# Designing a minibinder against a Halorientalis STAS/SEC14 domain-containing protein

Target sequence: MVLEVYAESEAYTLGWDPELEAVVLEWQTTPDGESFRAGQEALLSLVEERTATKILADCRAFESFPDETEWLREDWSPRFLATNVEYGAYIYPEDRVAQFELDRMGRIDSDIPLEQLFAEDLPEARAWLRAK

Starting binder: MRKRFRNSREREEYREILEAMYDEFKREYKKVKKKAKKVKEGSKEHKRLKRKLRVIKSILEEIMEELRAL

Predicted structure:
Amino acid sequence: MVLEVYAESEAYTLGWDPELEAVVLEWQTTPDGESFRAGQEALLSLVEERTATKILADCRAFESFPDETEWLREDWSPRFLATNVEYGAYIYPEDRVAQFELDRMGRIDSDIPLEQLFAEDLPEARAWLRAK
Amino acid sequence: MRKRFRNSREREEYREILEAMYDEFKREYKKVKKKAKKVKEGSKEHKRLKRKLRVIKSILEEIMEELRAL
């Protein structure tokens, strides 16, 4: 199934997957802080526009995370948690250091009311979301 | 919170996992350091690689702290 593309840059593609009924944020490179925030803001906008209950974040291209943890925790996440999203699938980076960084972030956010999957690959993420 | 183990075998298995992870990330540190030396100082890529080195160092410190708590 091809994404209905909503926004696109060198760093990311954001779209709607009508089969999954999910907003998909596909990272194309390791973003800098500005690109990371832009992608995360675009994700929120589309989630709200579609009243989406599912997201898929494809982080396979990440070799590192930008230093935006405080912004994510204090600014972005409260807004995200106020959306209708109930299920989030996150595809692990192929880079081992970035994988560990994602695991660290997942440990910090264990109290959120969102059901999350940290998937090894795209087929796993899609199958999980399809079942929701 | 401290990890709880059912027996000494379980604790030793966890130690072995931590030691393997330590060795893995130590190798990754060396790899990233070599890559950073080949990239122009001051470039965006160099800054990203230097930040990655700091992250790996913090991972190694976390693993060592876990090992000391066993």
């Amino acid at each position: 199934m091809v994404l209905e593309v909503y926004a696109e840059s060198e760093a990311y593609t954001l779209g709607w997957d009508p089969e999954l009924e999910a907003v998909v944020l596909e990272w194309q490179t390791t973003p800098d802080g500005e690109s990371f925030r832009a992608g995360q803001e675009a994700l929120l906008s589309l989630v709200e526009e579609r009243t989406a209950t599912k997201i898929l974040a494809d982080c396979r291209a990440f070799e590192s995370f930008p230093d935006e943890t405080e912004w994510l925790r204090e600014d972005w996440s409260p807004r995200f948690l106020a959306t209708n999203v109930e299920y989030g699938a996150y595809i692990y980076p192929e880079d081992r250091v970035a994988q560990f960084e994602l695991d660290r972030m997942g440990r910090i956010d264990s109290d959120i009311p969102l059901e999350q999957l940290f998937a090894e690959d795209l087929p796993e993420a899609r199958a999980w979301l399809r079942a929701k | 919170m401290r990890k709880r183990f059912r027996n000494s075998r379980e604790r030793e298995e966890y130690r072995e996992i931590l030691e393997a992870m330590y060795d893995e990330f130590k190798r990754e540190y060396k790899k990233v350091k070599k890559k950073a030396k080949k990239v122009k100082e001051g470039s965006k890529e160099h800054k990203r690689l230097k930040r990655k080195l700091r992250v790996i160092k913090s991972i190694l410190e976390e693993i060592m702290e876990e090992l000391r708590a066993l």

All structures and binding outcomes here are computer predictions, not measurements.

## Around the target's Glu63 and Val97

What is the predicted effect of the binder substitution R48Y on binding? Negative. Tyr48, on helix 2, rests against target Thr30 but gives up arginine's salt bridge to target Glu63. Binder Arg51 also loses its bridge to target Asp67. The starting design remains the current lead.

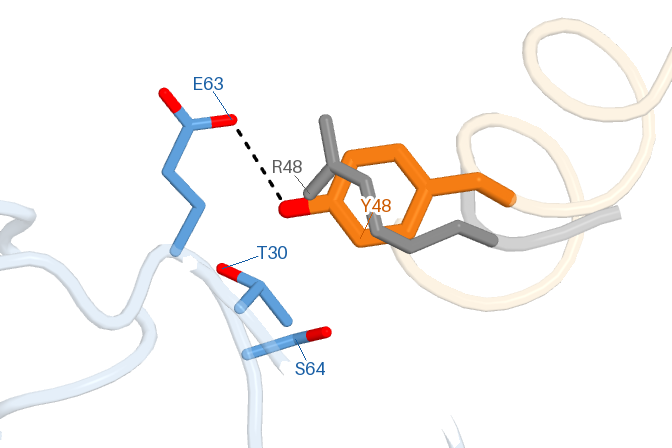
R48Y near target Thr30, Glu63 and Ser64, with the old side chain gray, the new one orange and target residues blue. Only one of the repeated predictions is pictured each time, with dashes for its possible hydrogen bonds; only those that persist from model to model count as bonds in the text.

Where does E28M belong: stronger binder, weaker binder or no change? Weaker, as modelled. On helix 1, Glu28 touches target Val97 and sits near the like charge of Asp95. Met28 removes that repulsion and adds contact with target Arg96, but binder Arg51 loses its bridge to target Asp67, which may offset the gain.

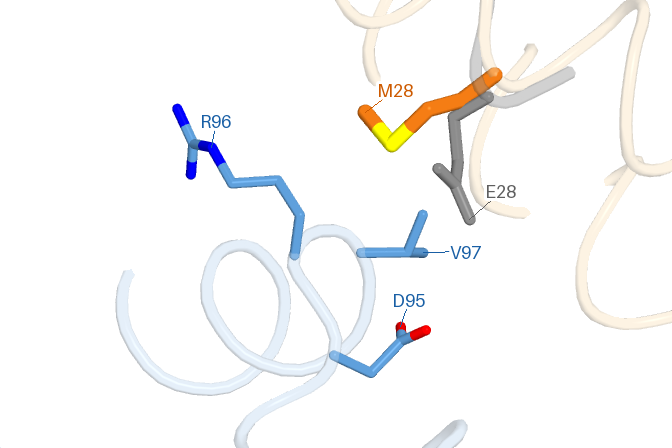
E28M beside target Asp95, Arg96 and Val97.

Would K52P tighten or loosen the predicted grip? Loosen it greatly, leaving no reliable pose. Lys52 hydrogen-bonds to the target's Glu63 backbone, pairs with Asp95 and lies against Val97. Proline lacks that charge and reach, and probably disrupts helix 2.

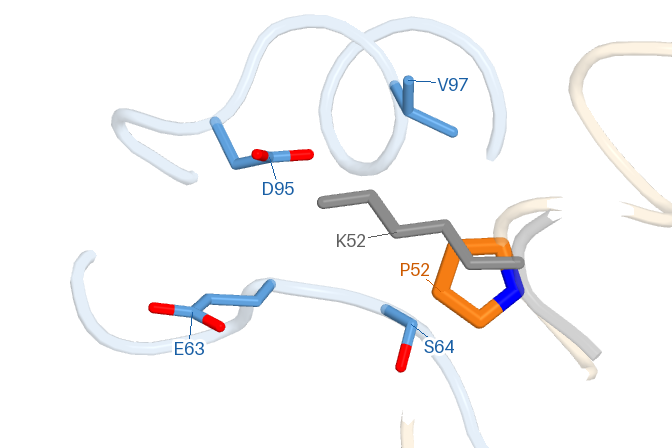
K52P overlaid on the earlier pose, with target Glu63, Asp95 and Val97.

What does M21W/E28S/R51I/V55I do to predicted binding? The effect is strongly negative. Trp21 and Ile55 keep their respective contacts with target Phe100 and Glu101, but Ser28 only grazes Val97, and Ile51 loses arginine's polar links to target Phe65, Asp67 and Glu101. No single substitution can be blamed.

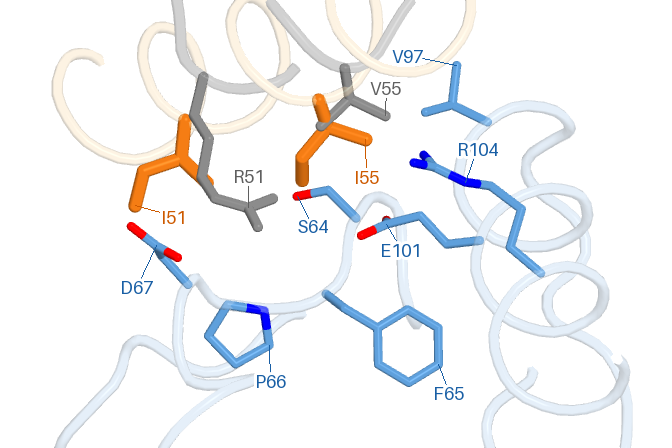
V55I and R51I near target Phe65, Asp67 and Glu101.

## The target helix from Arg96 to Arg104

Is F25L a stronger binder, a weaker one or unchanged? Much weaker, by prediction. Phe25 spans target Arg96, Val97 and Phe100, whereas leucine reaches only Phe100. The broad ring seems to seat the wider interface, since binder Ser58 and Glu62 also lose contacts.

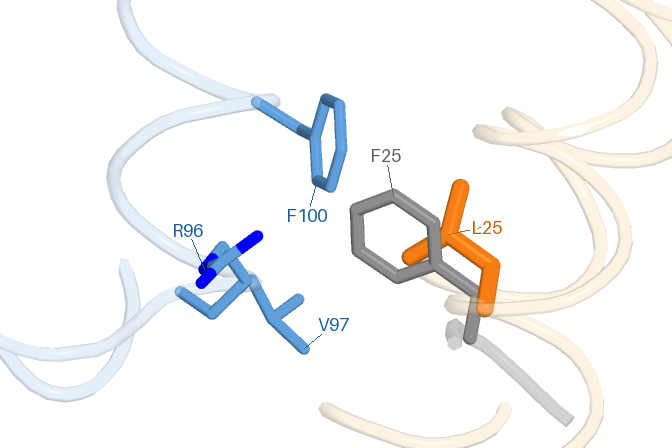
F25L facing target Arg96, Val97 and Phe100.

Is E62M expected to tighten or loosen the grip? Loosen it. Methionine still lies against target Phe100 but cannot make glutamate's salt bridges to Arg104 and Arg107. Binder Ser58 also loses its hydrogen bonds to target Arg104.

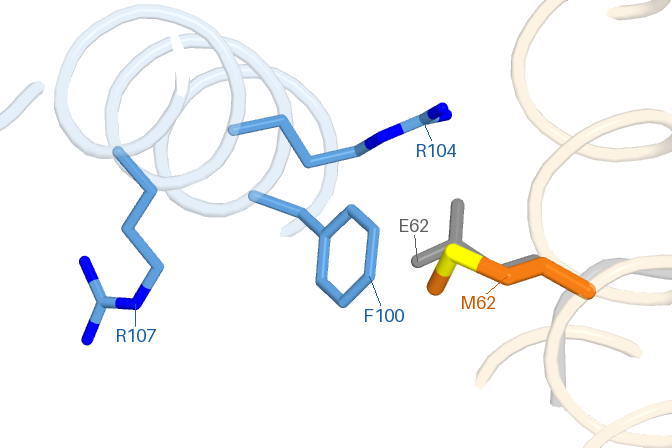
E62M beside target Phe100, Arg104 and Arg107.

What is the computed effect of E24N/K44T/R48Q/E62K? Strongly negative, with no dependable placement on the target. Lys44 only brushes target Asp32, but Glu24, Arg48 and Glu62 all make salt bridges that the variant removes. Lys62 would also bring positive charge toward target Arg104 and Arg107.

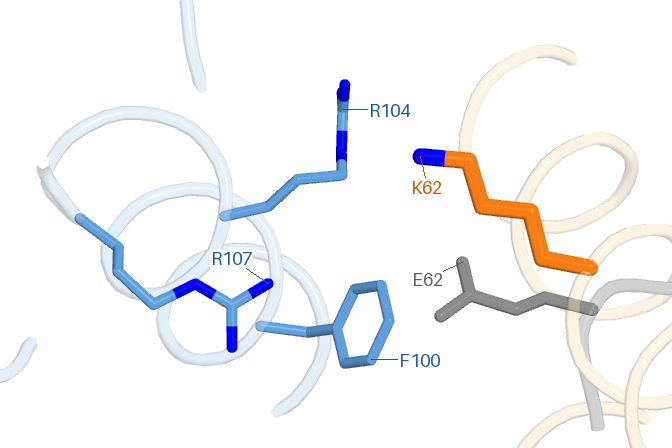
E62K with target Phe100, Arg104 and Arg107.

Does S58E count as stronger, weaker or no change? Weaker in the prediction. Serine's hydrogen bonds to target Arg104, including a backbone bond, give way to a salt bridge. The small side chain may allow a closer fit than the charge pair does.

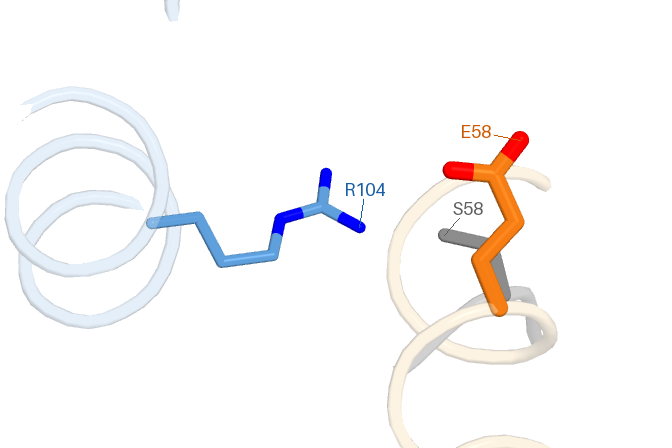
S58E next to target Arg104.

Would E28I tighten or loosen the modelled grip? Tighten it, and this variant becomes the current lead. Ile28 trades contact with target Val97 for Arg96 and removes the negative charge near Asp95. Methionine removes that charge too and fares worse, so isoleucine's compact, branched shape probably matters.

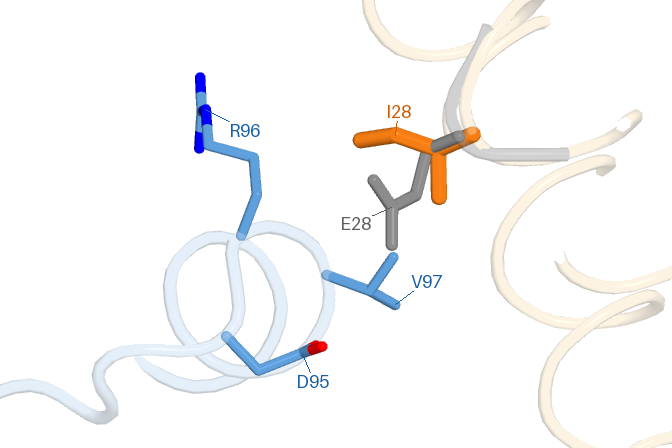
E28I near target Asp95, Arg96 and Val97.

With Ile28 carried forward, what is the effect of F25R/I28Y/K44R/I56F? Strongly negative by prediction, and no convincing complex forms. Arg25 would put a positive charge beside target Arg96, while the rings of binder Tyr28 and Phe56 might crowd target Arg96 and Val97. These possibilities cannot be separated.

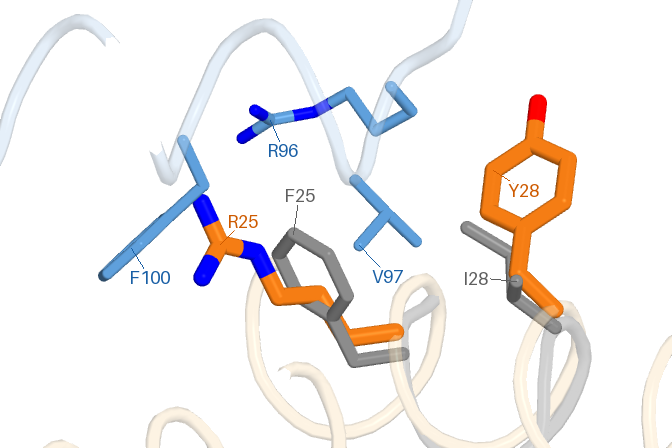
F25R and I28Y overlaid on the earlier pose, with target Arg96, Val97 and Phe100.

## Along the binder's second helix

Where does M21D/R48K/R51V/E62Q fall: stronger, weaker or unchanged? Far weaker, as computed. Asp21 exchanges packing against target Phe100 for a salt bridge to Arg96. Lys48 and Val51 have no lasting target contact, and Gln62 scarcely reaches target Arg104. New contacts from binder Ile63 and Glu66 do not compensate.

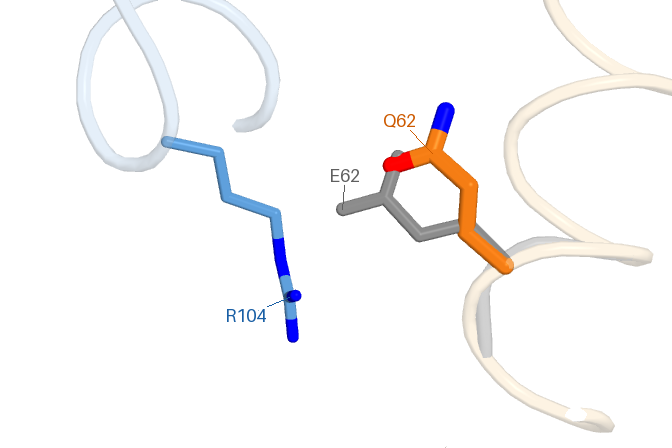
E62Q beside target Arg104, with the old binder overlaid on the new pose.

Does I59L tighten or loosen the predicted hold? It loosens it sharply. Both side chains touch target Phe100, but with leucine, binder Glu62 leaves that ring and Ser58 loses its backbone hydrogen bond to target Arg104. Moving the side chain's branch may shift how the helix sits.

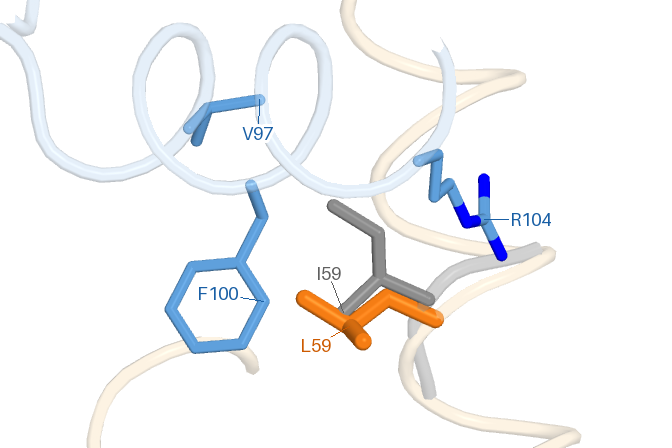
I59L among target Val97, Phe100 and Arg104.

What effect is expected from E24R/R48Q/I59T/E62R? A strongly negative one, without a trustworthy pose. Arginines replace the glutamates paired with target Arg96, Arg104 and Arg107, plausibly turning attraction into repulsion. Gln48 drops the charge facing target Glu63, and Thr59 offers target Phe100 less hydrophobic surface.

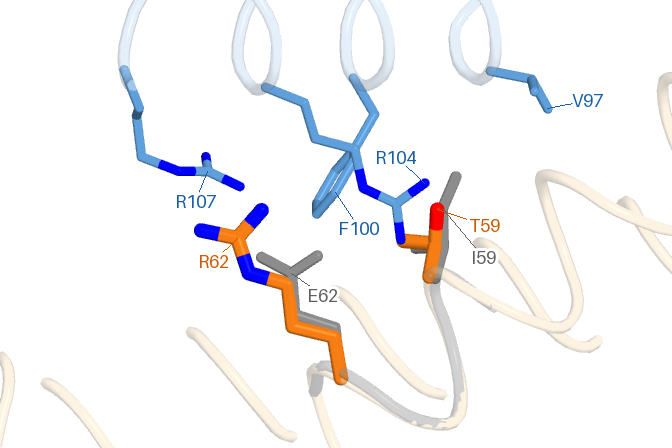
E62R and I59T overlaid on the earlier pose, with target Phe100, Arg104 and Arg107.

Is V55A stronger, weaker or no different? A weaker predicted binder. Valine rests against target Glu101, which alanine hardly reaches, and binder Ser58 loses its hydrogen bonds to target Arg104. Extra packing by binder Lys52 against target Glu63 and Ser64 does not make up the difference.

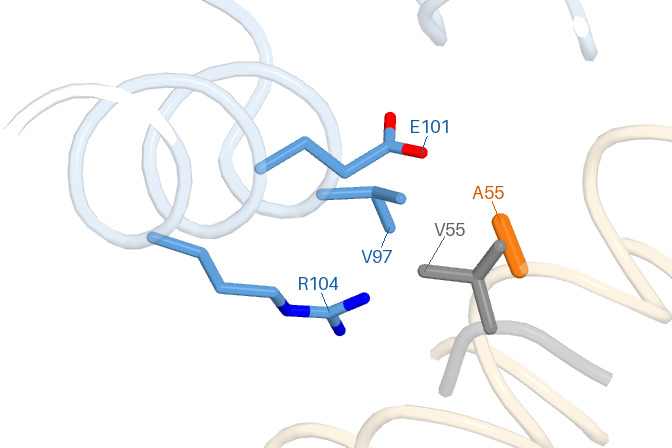
V55A near target Val97, Glu101 and Arg104.

Would R51Q tighten or loosen the grip? Neither, the prediction suggests, so the current lead stays. Gln51 gives up the hydrogen bond to the target's Phe65 backbone and the salt bridges to Asp67 and Glu101, while binder Lys52 gains contact with target Ser64. The contacts do not explain why this costs so little.

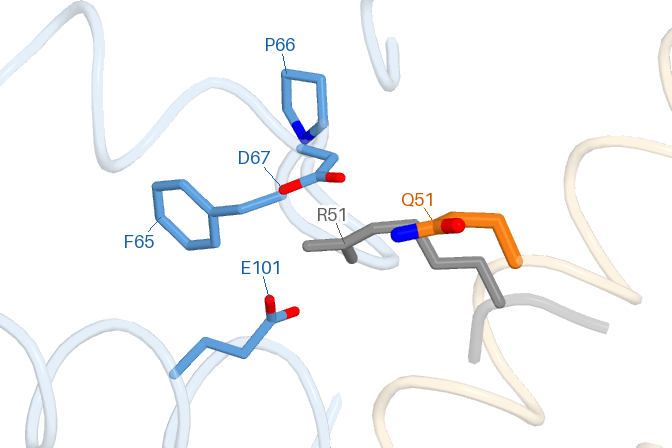
R51Q with target Phe65, Pro66, Asp67 and Glu101.

## Across both binder helices

How does E24I/F25Y/R51H/S58D affect modelled binding? Very negatively, and the binder finds no settled position. The variant removes the charge paired with target Arg96, adds a hydroxyl to the ring facing Val97 and Phe100, and replaces the polar contacts of binder Arg51 and Ser58. Any of these could contribute.

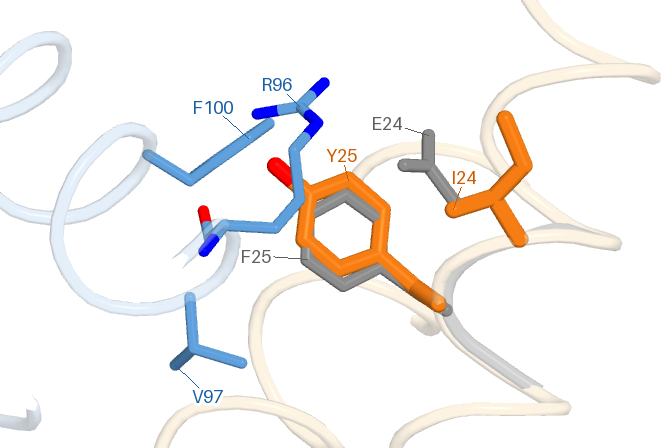
F25Y and E24I overlaid on the earlier pose, with target Arg96, Val97 and Phe100.

Where does K35R/R51Q/V55A/E62F belong: stronger, weaker or no change? Stronger by prediction, and it becomes the current lead. Arg35 forms a salt bridge to target Glu63, which lysine only skims. Gln51 now hydrogen-bonds to the target's Pro31 backbone and Ser64 and leans on Pro66, while Ala55 makes only faint contact. Phe62 trades salt bridges for packing against target Phe100 and Arg104, and binder Lys44 gains a bridge to target Glu10. Alone, R51Q is neutral and V55A unfavorable, so the gain may come from the other substitutions or from their combined fit.

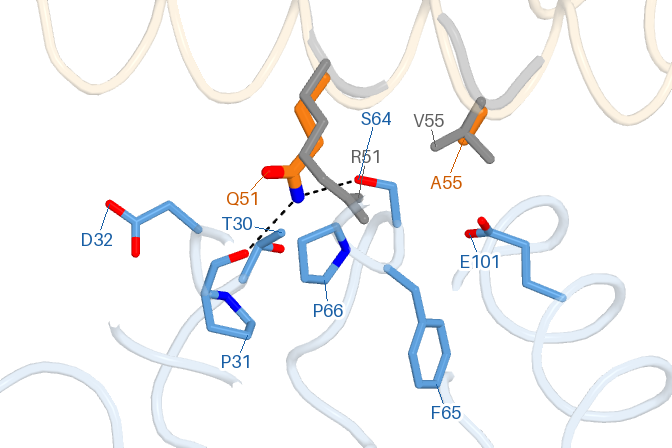
R51Q and V55A near target Pro31, Ser64, Pro66 and Glu101, with the old binder overlaid on the new pose.

Would R48Q/Q51Y/K57E/F62E tighten or loosen the computed grip? Loosen it considerably. Gln48 retains little of arginine's contact with target Thr30, and Tyr51 loses glutamine's links to target Pro31, Ser64 and Pro66. Binder position 57 has no steady contact either way. Glu62 restores its bridges to target Arg104 and Arg107, but binder Lys44 and Lys52 lose theirs to target Glu10 and Glu63.

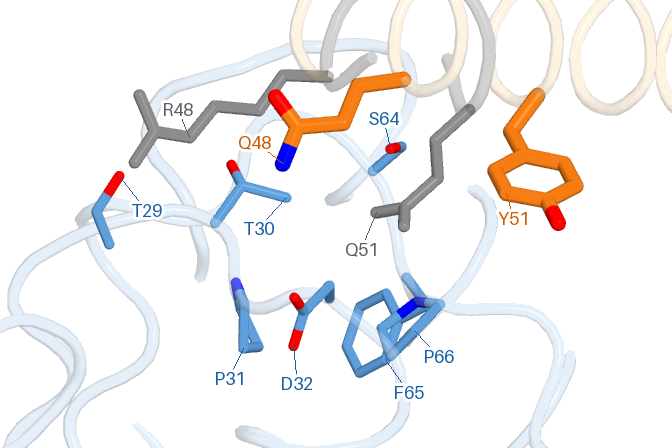
Q51Y and R48Q near target Thr30, Pro31, Ser64 and Pro66.

What is the predicted effect of E24W/F25Y/A55N/I59Y? Strongly negative, with no credible bound arrangement. Every new side chain is larger, which may overcrowd the surface around target Arg96, Phe100 and Glu101, and Trp24 cannot keep the salt bridge to target Arg96.

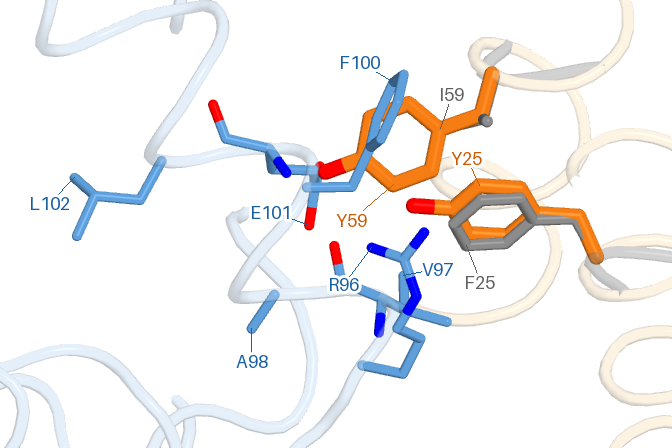
F25Y and I59Y overlaid on the earlier pose, with target Arg96, Val97, Phe100 and Glu101.

## The interface as a whole

The best predicted binder carries E28I/K35R/R51Q/V55A/E62F: MRKRFRNSREREEYREILEAMYDEFKRIYKKVKKRAKKVKEGSKEHKRLKQKLRAIKSILEFIMEELRAL

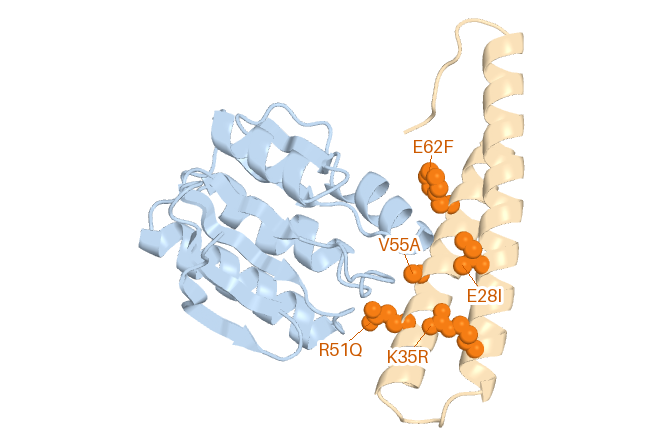
The final complex, with the target pale blue, the binder pale orange and side chains that differ from the start as orange spheres.

What does this target want from a binder? The predictions favor a closely fitted hydrophobic surface over the target's Arg96, Val97 and Phe100, supplied by binder Met21, Phe25, Ile28, Ile56, Ile59 and Phe62. Shape matters: single substitutions favor phenylalanine over leucine at 25, isoleucine over leucine at 59, and isoleucine over glutamate or methionine at 28.

Around that core, they favor complementary charges, with binder Glu24 facing target Arg96, Lys52 facing target Glu63 and Asp95, Arg35 facing target Glu63, and Lys44 facing target Glu10. Arginine is preferred to tyrosine at binder position 48, and serine to glutamate at 58. Arg35, Gln51, Ala55 and Phe62 are supported as an improvement only together.

The predictions argue against proline at binder position 52. Less directly, because the evidence comes from combined substitutions, they also discourage positive charges facing the target's arginines and several bulky additions to the core at once.